Mutating an antibody Fv against a bacterial peptidylprolyl isomerase

The target is a peptidylprolyl isomerase, or possibly one domain of it, from a Pseudobdellovibrionaceae bacterium. Enzymes of this class speed the cis–trans interconversion of peptide bonds preceding proline.

Target sequence: MNQPFKVFHILVKHEYEAQDVIKKIHEGMSFTQAAIKFSTCSSARDGGALGSYKPGRFVETFDEAVTVMPMDTISPPIRTQFGFHIILKK

Starting Fv: VH: EVQLVESGGGLVQPKGSLKLSCAASGFTFSRSAMNWVRQAPGKGLEWVARIANKPYNYVTYYADSVKDRFTISRDDSQSMLYLQMNNLKTEDTAMYYCVRSGRNYWGQGTSVTVSS VL: DIQMTQSPASLSASVGETVTITCRASGNIFGDLAWFQQKQGKSPQLLVYNADLLADGVPSRFSGSGSGTQYSLKINSLQPEDFGSYYCQHSADYPYTFGGGTKLEIK

Modelled complex:
Amino acid sequence: MNQPFKVFHILVKHEYEAQDVIKKIHEGMSFTQAAIKFSTCSSARDGGALGSYKPGRFVETFDEAVTVMPMDTISPPIRTQFGFHIILKK
Amino acid sequence: EVQLVESGGGLVQPKGSLKLSCAASGFTFSRSAMNWVRQAPGKGLEWVARIANKPYNYVTYYADSVKDRFTISRDDSQSMLYLQMNNLKTEDTAMYYCVRSGRNYWGQGTSVTVSS
Amino acid sequence: DIQMTQSPASLSASVGETVTITCRASGNIFGDLAWFQQKQGKSPQLLVYNADLLADGVPSRFSGSGSGTQYSLKINSLQPEDFGSYYCQHSADYPYTFGGGTKLEIK
Repeated sequence: MNQPFKVFHILVKHEYEAQDVIKKIHEGMSFTQAAIKFSTCSSARDGGALGSYKPGRFVETFDEAVTVMPMDTISPPIRTQFGFHIILKK
Repeated sequence: EVQLVESGGGLVQPKGSLKLSCAASGFTFSRSAMNWVRQAPGKGLEWVARIANKPYNYVTYYADSVKDRFTISRDDSQSMLYLQMNNLKTEDTAMYYCVRSGRNYWGQGTSVTVSS
Repeated sequence: DIQMTQSPASLSASVGETVTITCRASGNIFGDLAWFQQKQGKSPQLLVYNADLLADGVPSRFSGSGSGTQYSLKINSLQPEDFGSYYCQHSADYPYTFGGGTKLEIK
């Protein structure tokens, strides 16, 4: 049974910026603090929170990444028309 | 079925050492961050330490009360979590729980008593 | 460090009543809050994660709510098996602190 989850993201303009943010998270920065500090999306003020997942809620490439990634991990940089996303589902 | 089984608790003198183990089964251990949480007799819960999984580069975190005395580690090939406890104090007396992050599952705990 | 202030510390109620337990964080925790139930002599069990999502197998009479620094656990129509201790925990930043607990006793 699939448990419900919420989606979080960090949006940056360039892939190298996404890799730099991933490195900081790997060095111990929490995802929510990284979102506040680096994300260009308005959700940054909410720790990157995008709310509960529902099918069709996100653009196709983002949605595909969310549905296949494991719980409680971060994604690699995911390209959309908005830039590069680092996604967390939890 | 998820199982977490702690072992290695016991009676130890102050300034002594003890190593706790937690055997995990029923889930992909390497995909979960893992924690130790303790509960002193008759008291509430206290988070002790956390170790991230591989995507988060196995980064470790500690409560201030145990920092530099306790070391959390993991062996993904054997699905084991460990807590090395050094320079133990009477304040470390507690039930120690192994806890999977995310969709939490708690082991039954292993008891540590630090007494002269 | 973010501190969790949980209230009340103890609560007496009868079967069938509705009770509410609250946690206040000293800083924004962005909904990164879990609720746990601990029955006497047993390990804690997850009830609610991400402030308002029920863990698998948890009865729908439990519900979580809140945002920012204020969070609540509501238990509707208390059952005999609901008596015990309840704890909140945030996971917004390190350390992942717990609230002080609420002991829920039968009146």

The site spans several patches. VL meets the target from Gln3 to Lys6, at the C-terminal Lys90, and at a surface formed by Thr32, Ile36, Asp46 and Gly47. VH lies against His26 to Gly28, Thr73 and Ile74, and also reaches Gln3 and Pro4. Numbering is sequential along each chain. Antibody residues are marked VH or VL, and unmarked residues belong to the target.

All structures and outcomes here come from computer predictions of the interface, not from measurements. Each design is built on, and compared with, the working design, the best so far.

The first design combines VH N57T with VL Y49N and gives a large predicted loss. Beforehand, VH Asn57 in CDR-H2 only grazes His26, while the framework residue VL Tyr49 hydrogen-bonds to the Pro4 backbone. The mutant has no reliable modelled pose, so the cause cannot be traced to either change.

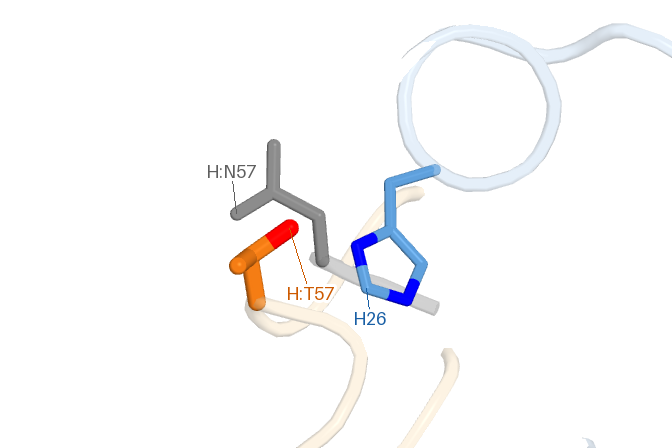
VH N57T near target His26, with the old side chain gray, the new one orange and the target blue. Dashes in these pictures mark polar contacts in a single prediction; only those that persist from model to model count as bonds in the text.

VL N50Q/A92S is expected to be a stronger binder. In CDR-L2, VL Gln50 keeps the backbone hydrogen bond and packing that asparagine has with Lys6. It gives up a hydrogen bond to the Lys90 backbone but now packs against Phe8 and Lys90, plausibly through its extra methylene. VL residue 92 in CDR-L3 merely brushes Ser30 and Thr32 either way. The contacts point to the glutamine, though neither mutation is tested alone. Both enter the working design.

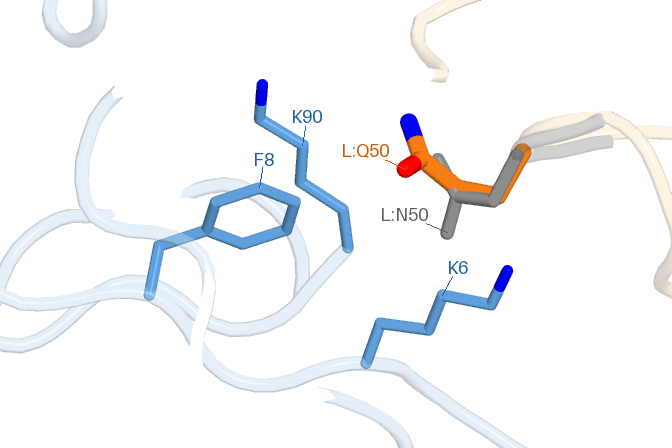
VL N50Q with target Lys6, Phe8 and Lys90.

VH G102K, in CDR-H3, is predicted to be neutral. Glycine makes only glancing contact with Asp72, and lysine does little more with Met71 and Asp72. Opposite charges sit close together, yet no salt bridge forms. The glycine stays.

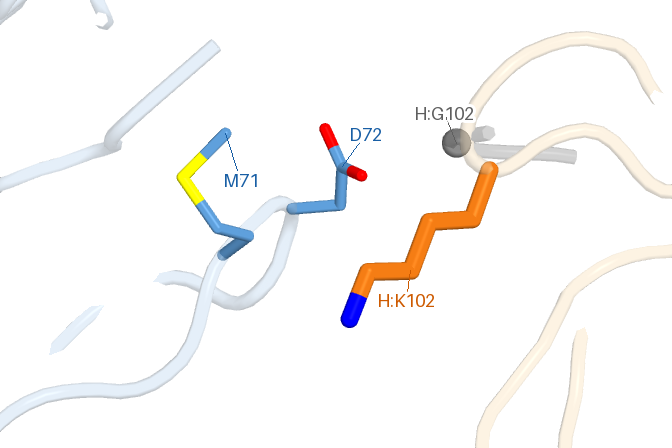
VH G102K with target Met71 and Asp72.

Pairing VH R103S with VL D93T is predicted to be deleterious. VH Arg103 in CDR-H3 hydrogen-bonds to Gln3 and packs against it and Met71, whereas the short serine holds no lasting contact. VL Asp56 also loses its packing on Gln3. In CDR-L3, VL Thr93 packs on Gln33, which aspartate only skims. That may be too little to offset the looser hold on Gln3, and the pair is dropped.

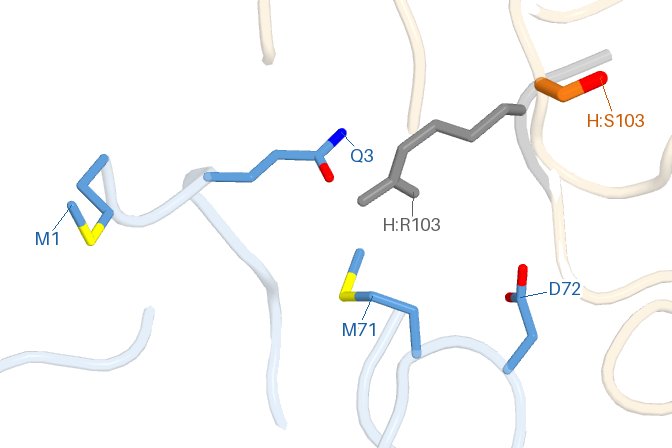
VH R103S with target Met1, Gln3, Met71 and Asp72.

With VL L53F, predicted binding is about unchanged. Leucine and phenylalanine at this CDR-L2 position both rest on Pro4, Phe5 and Lys6, suggesting that either hydrophobic side chain can cover the patch. VL Ser92 gains a backbone hydrogen bond to Thr32 and VL Tyr94 packs on Ser30, without clear benefit. The working design keeps leucine.

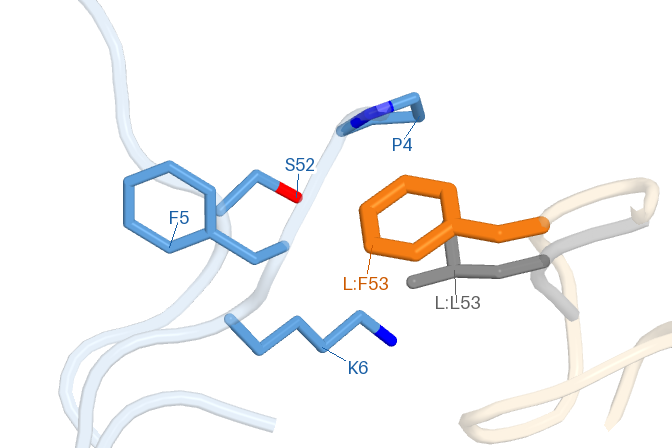
VL L53F with target Pro4, Phe5, Lys6 and Ser52.

VL D56N is likewise predicted to be neutral. The CDR-L2 aspartate packs against Gln3, while the similarly sized, uncharged asparagine hardly reaches it. Neither the charge nor this contact seems to matter much, and the mutation is not kept.

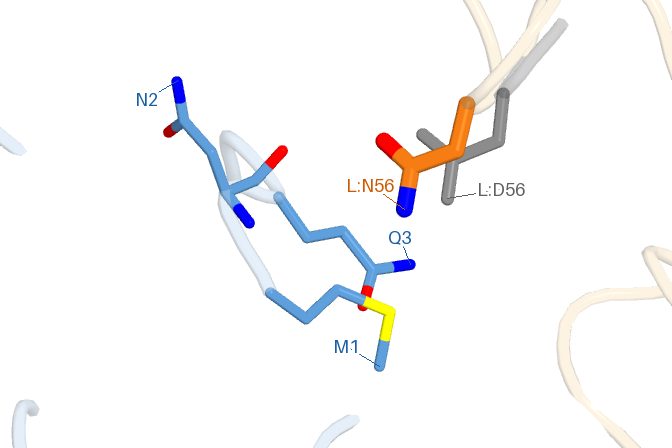
VL D56N with target Met1, Asn2 and Gln3.

The VL L53S/D93E design is expected to be a much weaker binder, and no dependable pose emerges. Serine removes the hydrophobic bulk that VL Leu53 lays across Pro4, Phe5 and Lys6, while glutamate lengthens a side chain that only skirts Ser30 and Gln33. Uncovering the Pro4 patch is the likelier cause, but the two effects cannot be separated.

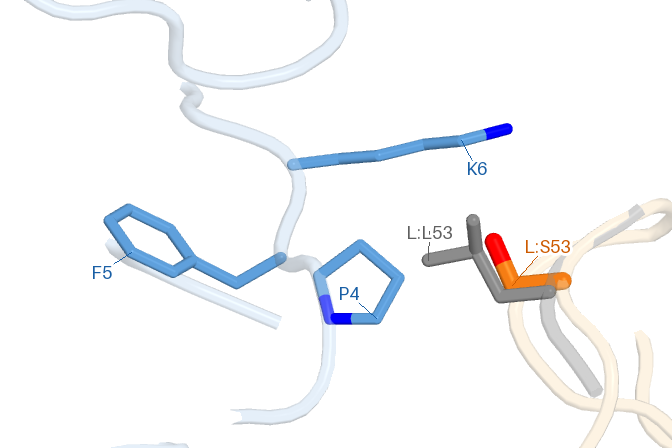
VL L53S with target Pro4, Phe5 and Lys6.

VL Q50R/D93S brings a large predicted loss, again without a trustworthy pose. VL Gln50 sits against Lys6, Phe8 and Lys90, so arginine would bring a bulky positive group between the lysines. Repulsion or crowding there is a reasonable guess, since VL Asp93 has little target contact to lose.

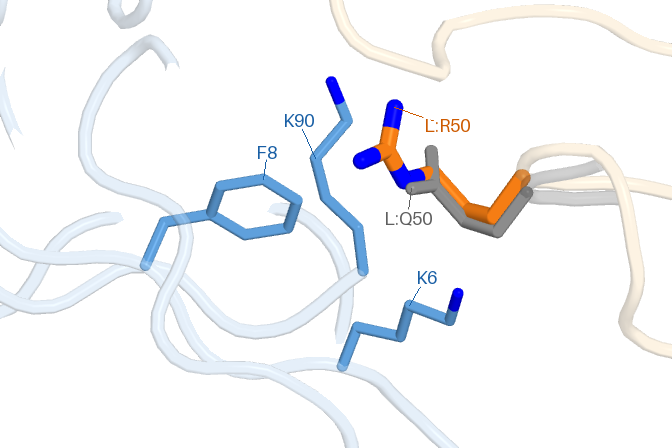
VL Q50R with target Lys6, Phe8 and Lys90.

Combining VH R103I with VL Q50E is predicted to make little difference. VH Ile103 loses arginine's hydrogen bond and packing, and just grazes Gln3. VL Glu50 keeps the backbone hydrogen bond to Lys6 and packs on both lysines, though no longer on Phe8. Elsewhere, VH Arg50 forms a salt bridge with Asp72. Gains and losses may cancel, so VH Arg103 is not indispensable in every setting. Neither mutation is kept.

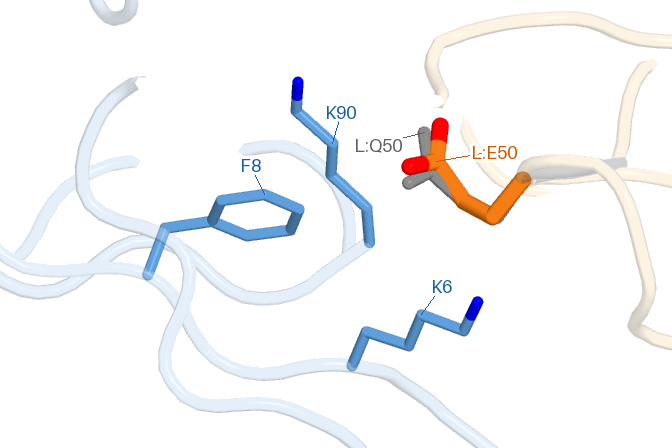
VL Q50E with target Lys6, Phe8 and Lys90.

VL F30L/S92G is predicted to be strongly deleterious. VL Phe30 in CDR-L1 spans Thr32, Ile36 and Asp46, but leucine reaches only Asp46. VL Gly92 loses serine's light touch on Ser30 and Thr32. VH Tyr61 also comes away from Gly28, and VH Arg103 loses its hydrogen bond to Gln3. Removing the broad ring probably contributes, and glycine may loosen CDR-L3.

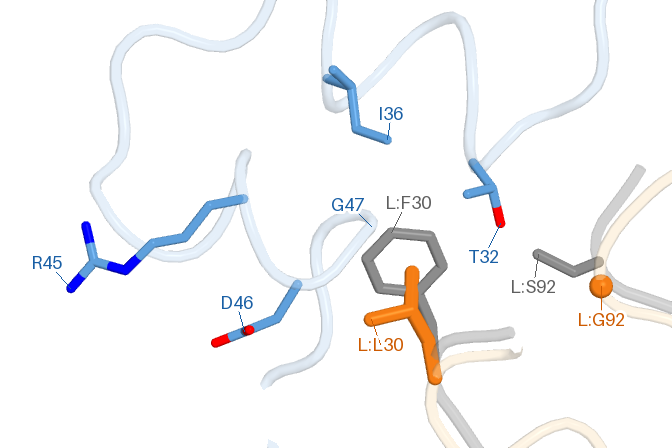
VL F30L/S92G with target Thr32, Ile36, Arg45, Asp46 and Gly47.

VH Y56N, in CDR-H2, yields a predicted gain. Tyrosine packs against Ile25, His26, Thr73 and Ile74. Asparagine packs only on Thr73 but preserves the hydrogen bond to the Ile74 backbone. Around it, new hydrogen bonds join VH Arg31 to the Val68 backbone, VH Arg50 to the Asp72 backbone and VH Asn53 to Thr73, while those from VH Pro55 to His26 and VH Tyr61 to Gly28 disappear. The smaller residue apparently lets VH settle against the Val68 to Ile74 stretch. It joins the working design.

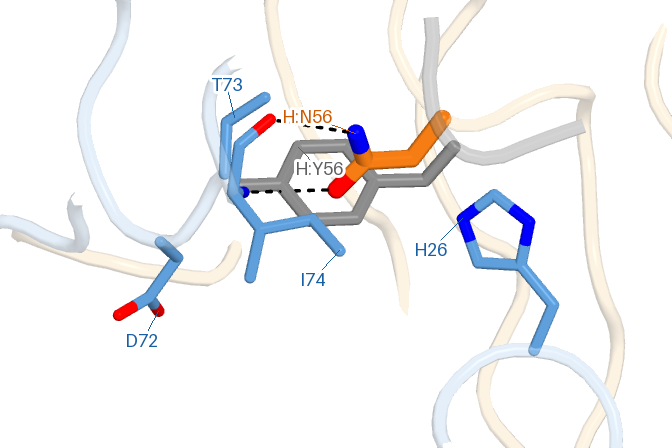
VH Y56N with target His26, Asp72, Thr73 and Ile74, the old binder laid onto the new pose.

On this background, VL Y49N/D56N is predicted to be neutral. VL Asn49 lacks tyrosine's hydrogen bond to the Pro4 backbone, but VL Asn56 packs on Gln3 and bonds to the backbone of Met1 and Asn2. VH Asn56 shifts from Thr73 to His26, and the hydrogen bonds from VH Asn53 to Thr73 and VH Arg103 to Pro4 are lost. VL Y49N can thus be tolerated, despite the first design's result. The working design stands.

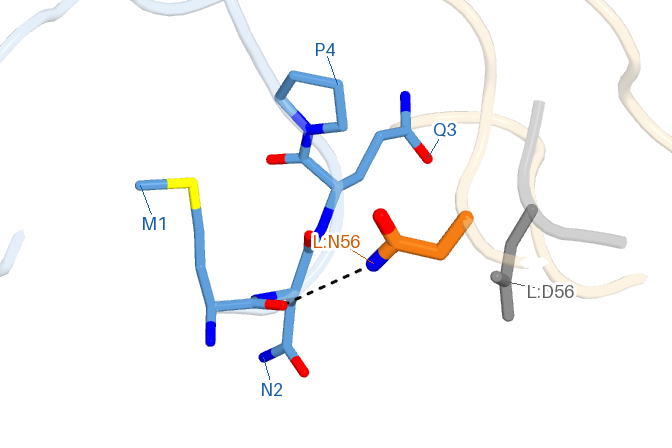
VL D56N with target Met1, Asn2, Gln3 and Pro4.

A large predicted loss follows from VL F30I/S92R. VL Ile30 retains Asp46 but loses the ring's contacts with Thr32, Ile36 and Gly47. VL Arg92 packs on Thr32, and its backbone hydrogen bond moves there from Ser30. VH gains some contacts but gives up the bonds from VH Arg31 to Val68 and VH Arg50 to Asp72, hinting that the whole Fv shifts.

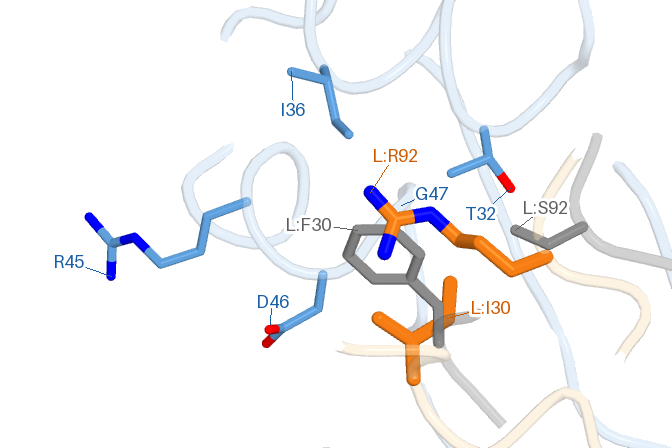
VL F30I/S92R with target Thr32, Ile36, Arg45, Asp46 and Gly47.

VL F30I alone is expected to be a weaker binder. Isoleucine packs on Thr32 and Asp46 but misses Ile36 and Gly47, and VL Asp93 loses its packing on Ser30. Hydrophobicity without the ring's breadth seems insufficient. The drop is smaller than in the previous design, suggesting that VL S92R adds its own cost there.

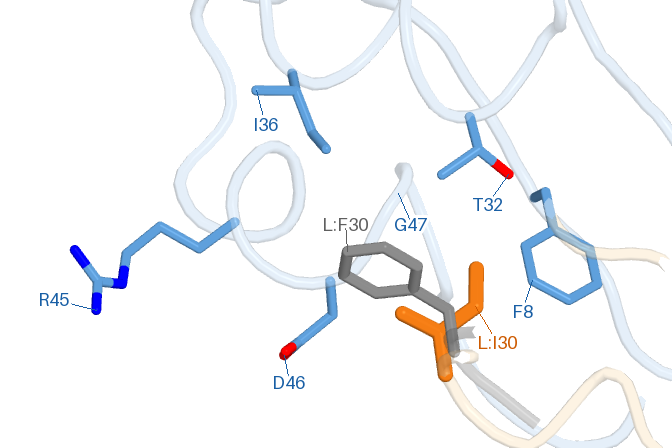
VL F30I with target Phe8, Thr32, Ile36, Arg45, Asp46 and Gly47.

VH G102E with VL F30S is predicted to be deleterious. VH Glu102 keeps glycine's backbone hydrogen bond to Asp72 and adds packing on Met1 and Met71. VL Ser30 packs on Asp46 and bonds to its backbone, but leaves Thr32, Ile36 and Gly47 behind. VH also rearranges, with VH Arg31 losing Val68 and Pro70. The new contacts appear not to repay these losses, and VL Phe30 stays.

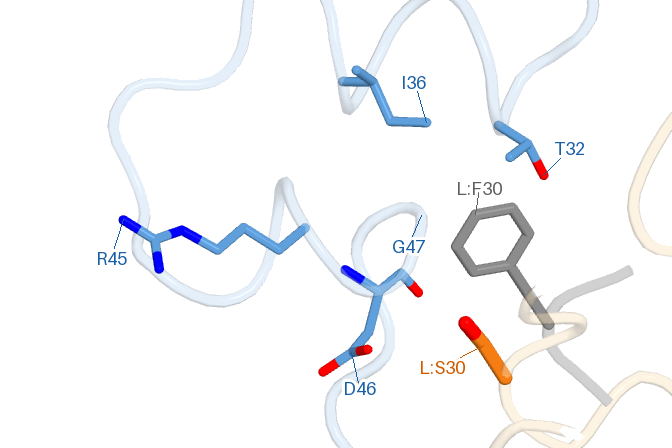
VL F30S with target Thr32, Ile36, Arg45, Asp46 and Gly47.

For VH N53S with VL Y49F, the result is a predicted loss. In CDR-H2, VH Ser53 no longer hydrogen-bonds to Thr73, and VL Phe49 lacks the hydroxyl that bonds to the Pro4 backbone. VH Arg50 trades its backbone bond with Asp72 for a salt bridge, and VH Gly102 loses its bond to Asp72. The Thr73 and Pro4 bonds also vanish in the neutral VL Y49N/D56N design, so their absence does not fully explain the outcome.

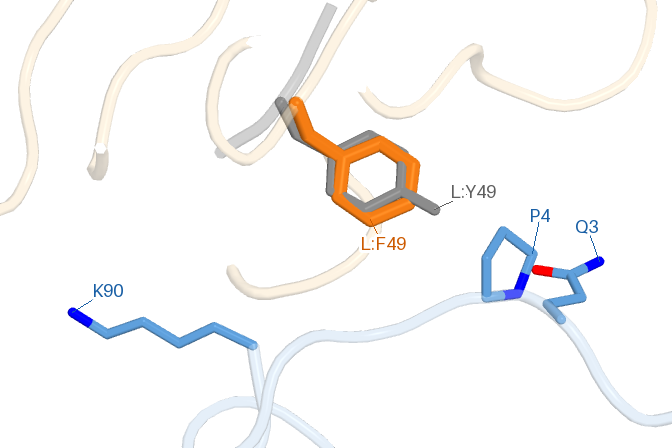
VL Y49F with target Gln3, Pro4 and Lys90.

VL L53F/D93S is predicted to be beneficial. VL Phe53 covers Pro4, Phe5 and Lys6 as leucine does, and VL Ser93 eases away from target Ser30. Elsewhere, VH Arg50 adds a salt bridge to Asp72, and VH Asn56 trades packing on Thr73 for packing and a hydrogen bond with His26. The local contacts do not explain the gain. VL L53F alone is neutral on an earlier background, so the serine, the pairing or the changed VH may be responsible. Both mutations are carried forward.

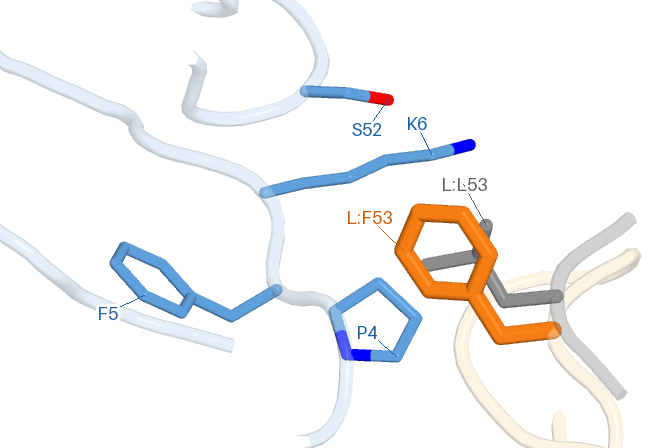
VL L53F with target Pro4, Phe5, Lys6 and Ser52.

This design is the best overall. It carries VH Y56N and VL N50Q/L53F/A92S/D93S, has a confidently modelled interface, and is expected to be a much stronger binder than the starting Fv.

Final Fv: VH: EVQLVESGGGLVQPKGSLKLSCAASGFTFSRSAMNWVRQAPGKGLEWVARIANKPNNYVTYYADSVKDRFTISRDDSQSMLYLQMNNLKTEDTAMYYCVRSGRNYWGQGTSVTVSS VL: DIQMTQSPASLSASVGETVTITCRASGNIFGDLAWFQQKQGKSPQLLVYQADFLADGVPSRFSGSGSGTQYSLKINSLQPEDFGSYYCQHSSSYPYTFGGGTKLEIK

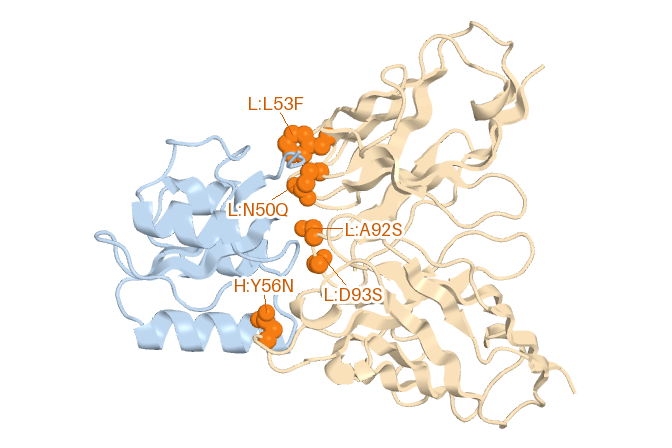
The final complex, with the target pale blue, the binder pale orange and side chains that differ from the start as orange spheres.

For this target, the predictions favor an aromatic ring at VL 30 against Thr32, Asp46 and Gly47, and a sizeable hydrophobic side chain at VL 53 across Pro4, Phe5 and Lys6. Beside Lys6 and Lys90 they favor glutamine at VL 50, with glutamate tolerated in one pairing. VL Asp52 and VL Asp32, never varied, form salt bridges with those lysines. On VH, asparagine is preferred to tyrosine at 56, within a polar network in which VH Arg31 reaches Val68, VH Arg50 holds Asp72 and VH Asn53 lies against Thr73. VH Arg103 and VL Tyr49 are reasonable to keep for their hydrogen bonds near the target's N-terminus, and serine suits VL 92 and 93.

The predictions argue most clearly against replacing VL Phe30 with a smaller residue. On the weaker evidence of paired mutations, they also discourage serine at VL 53 or VH 103, arginine at VL 50, and glycine or arginine at VL 92.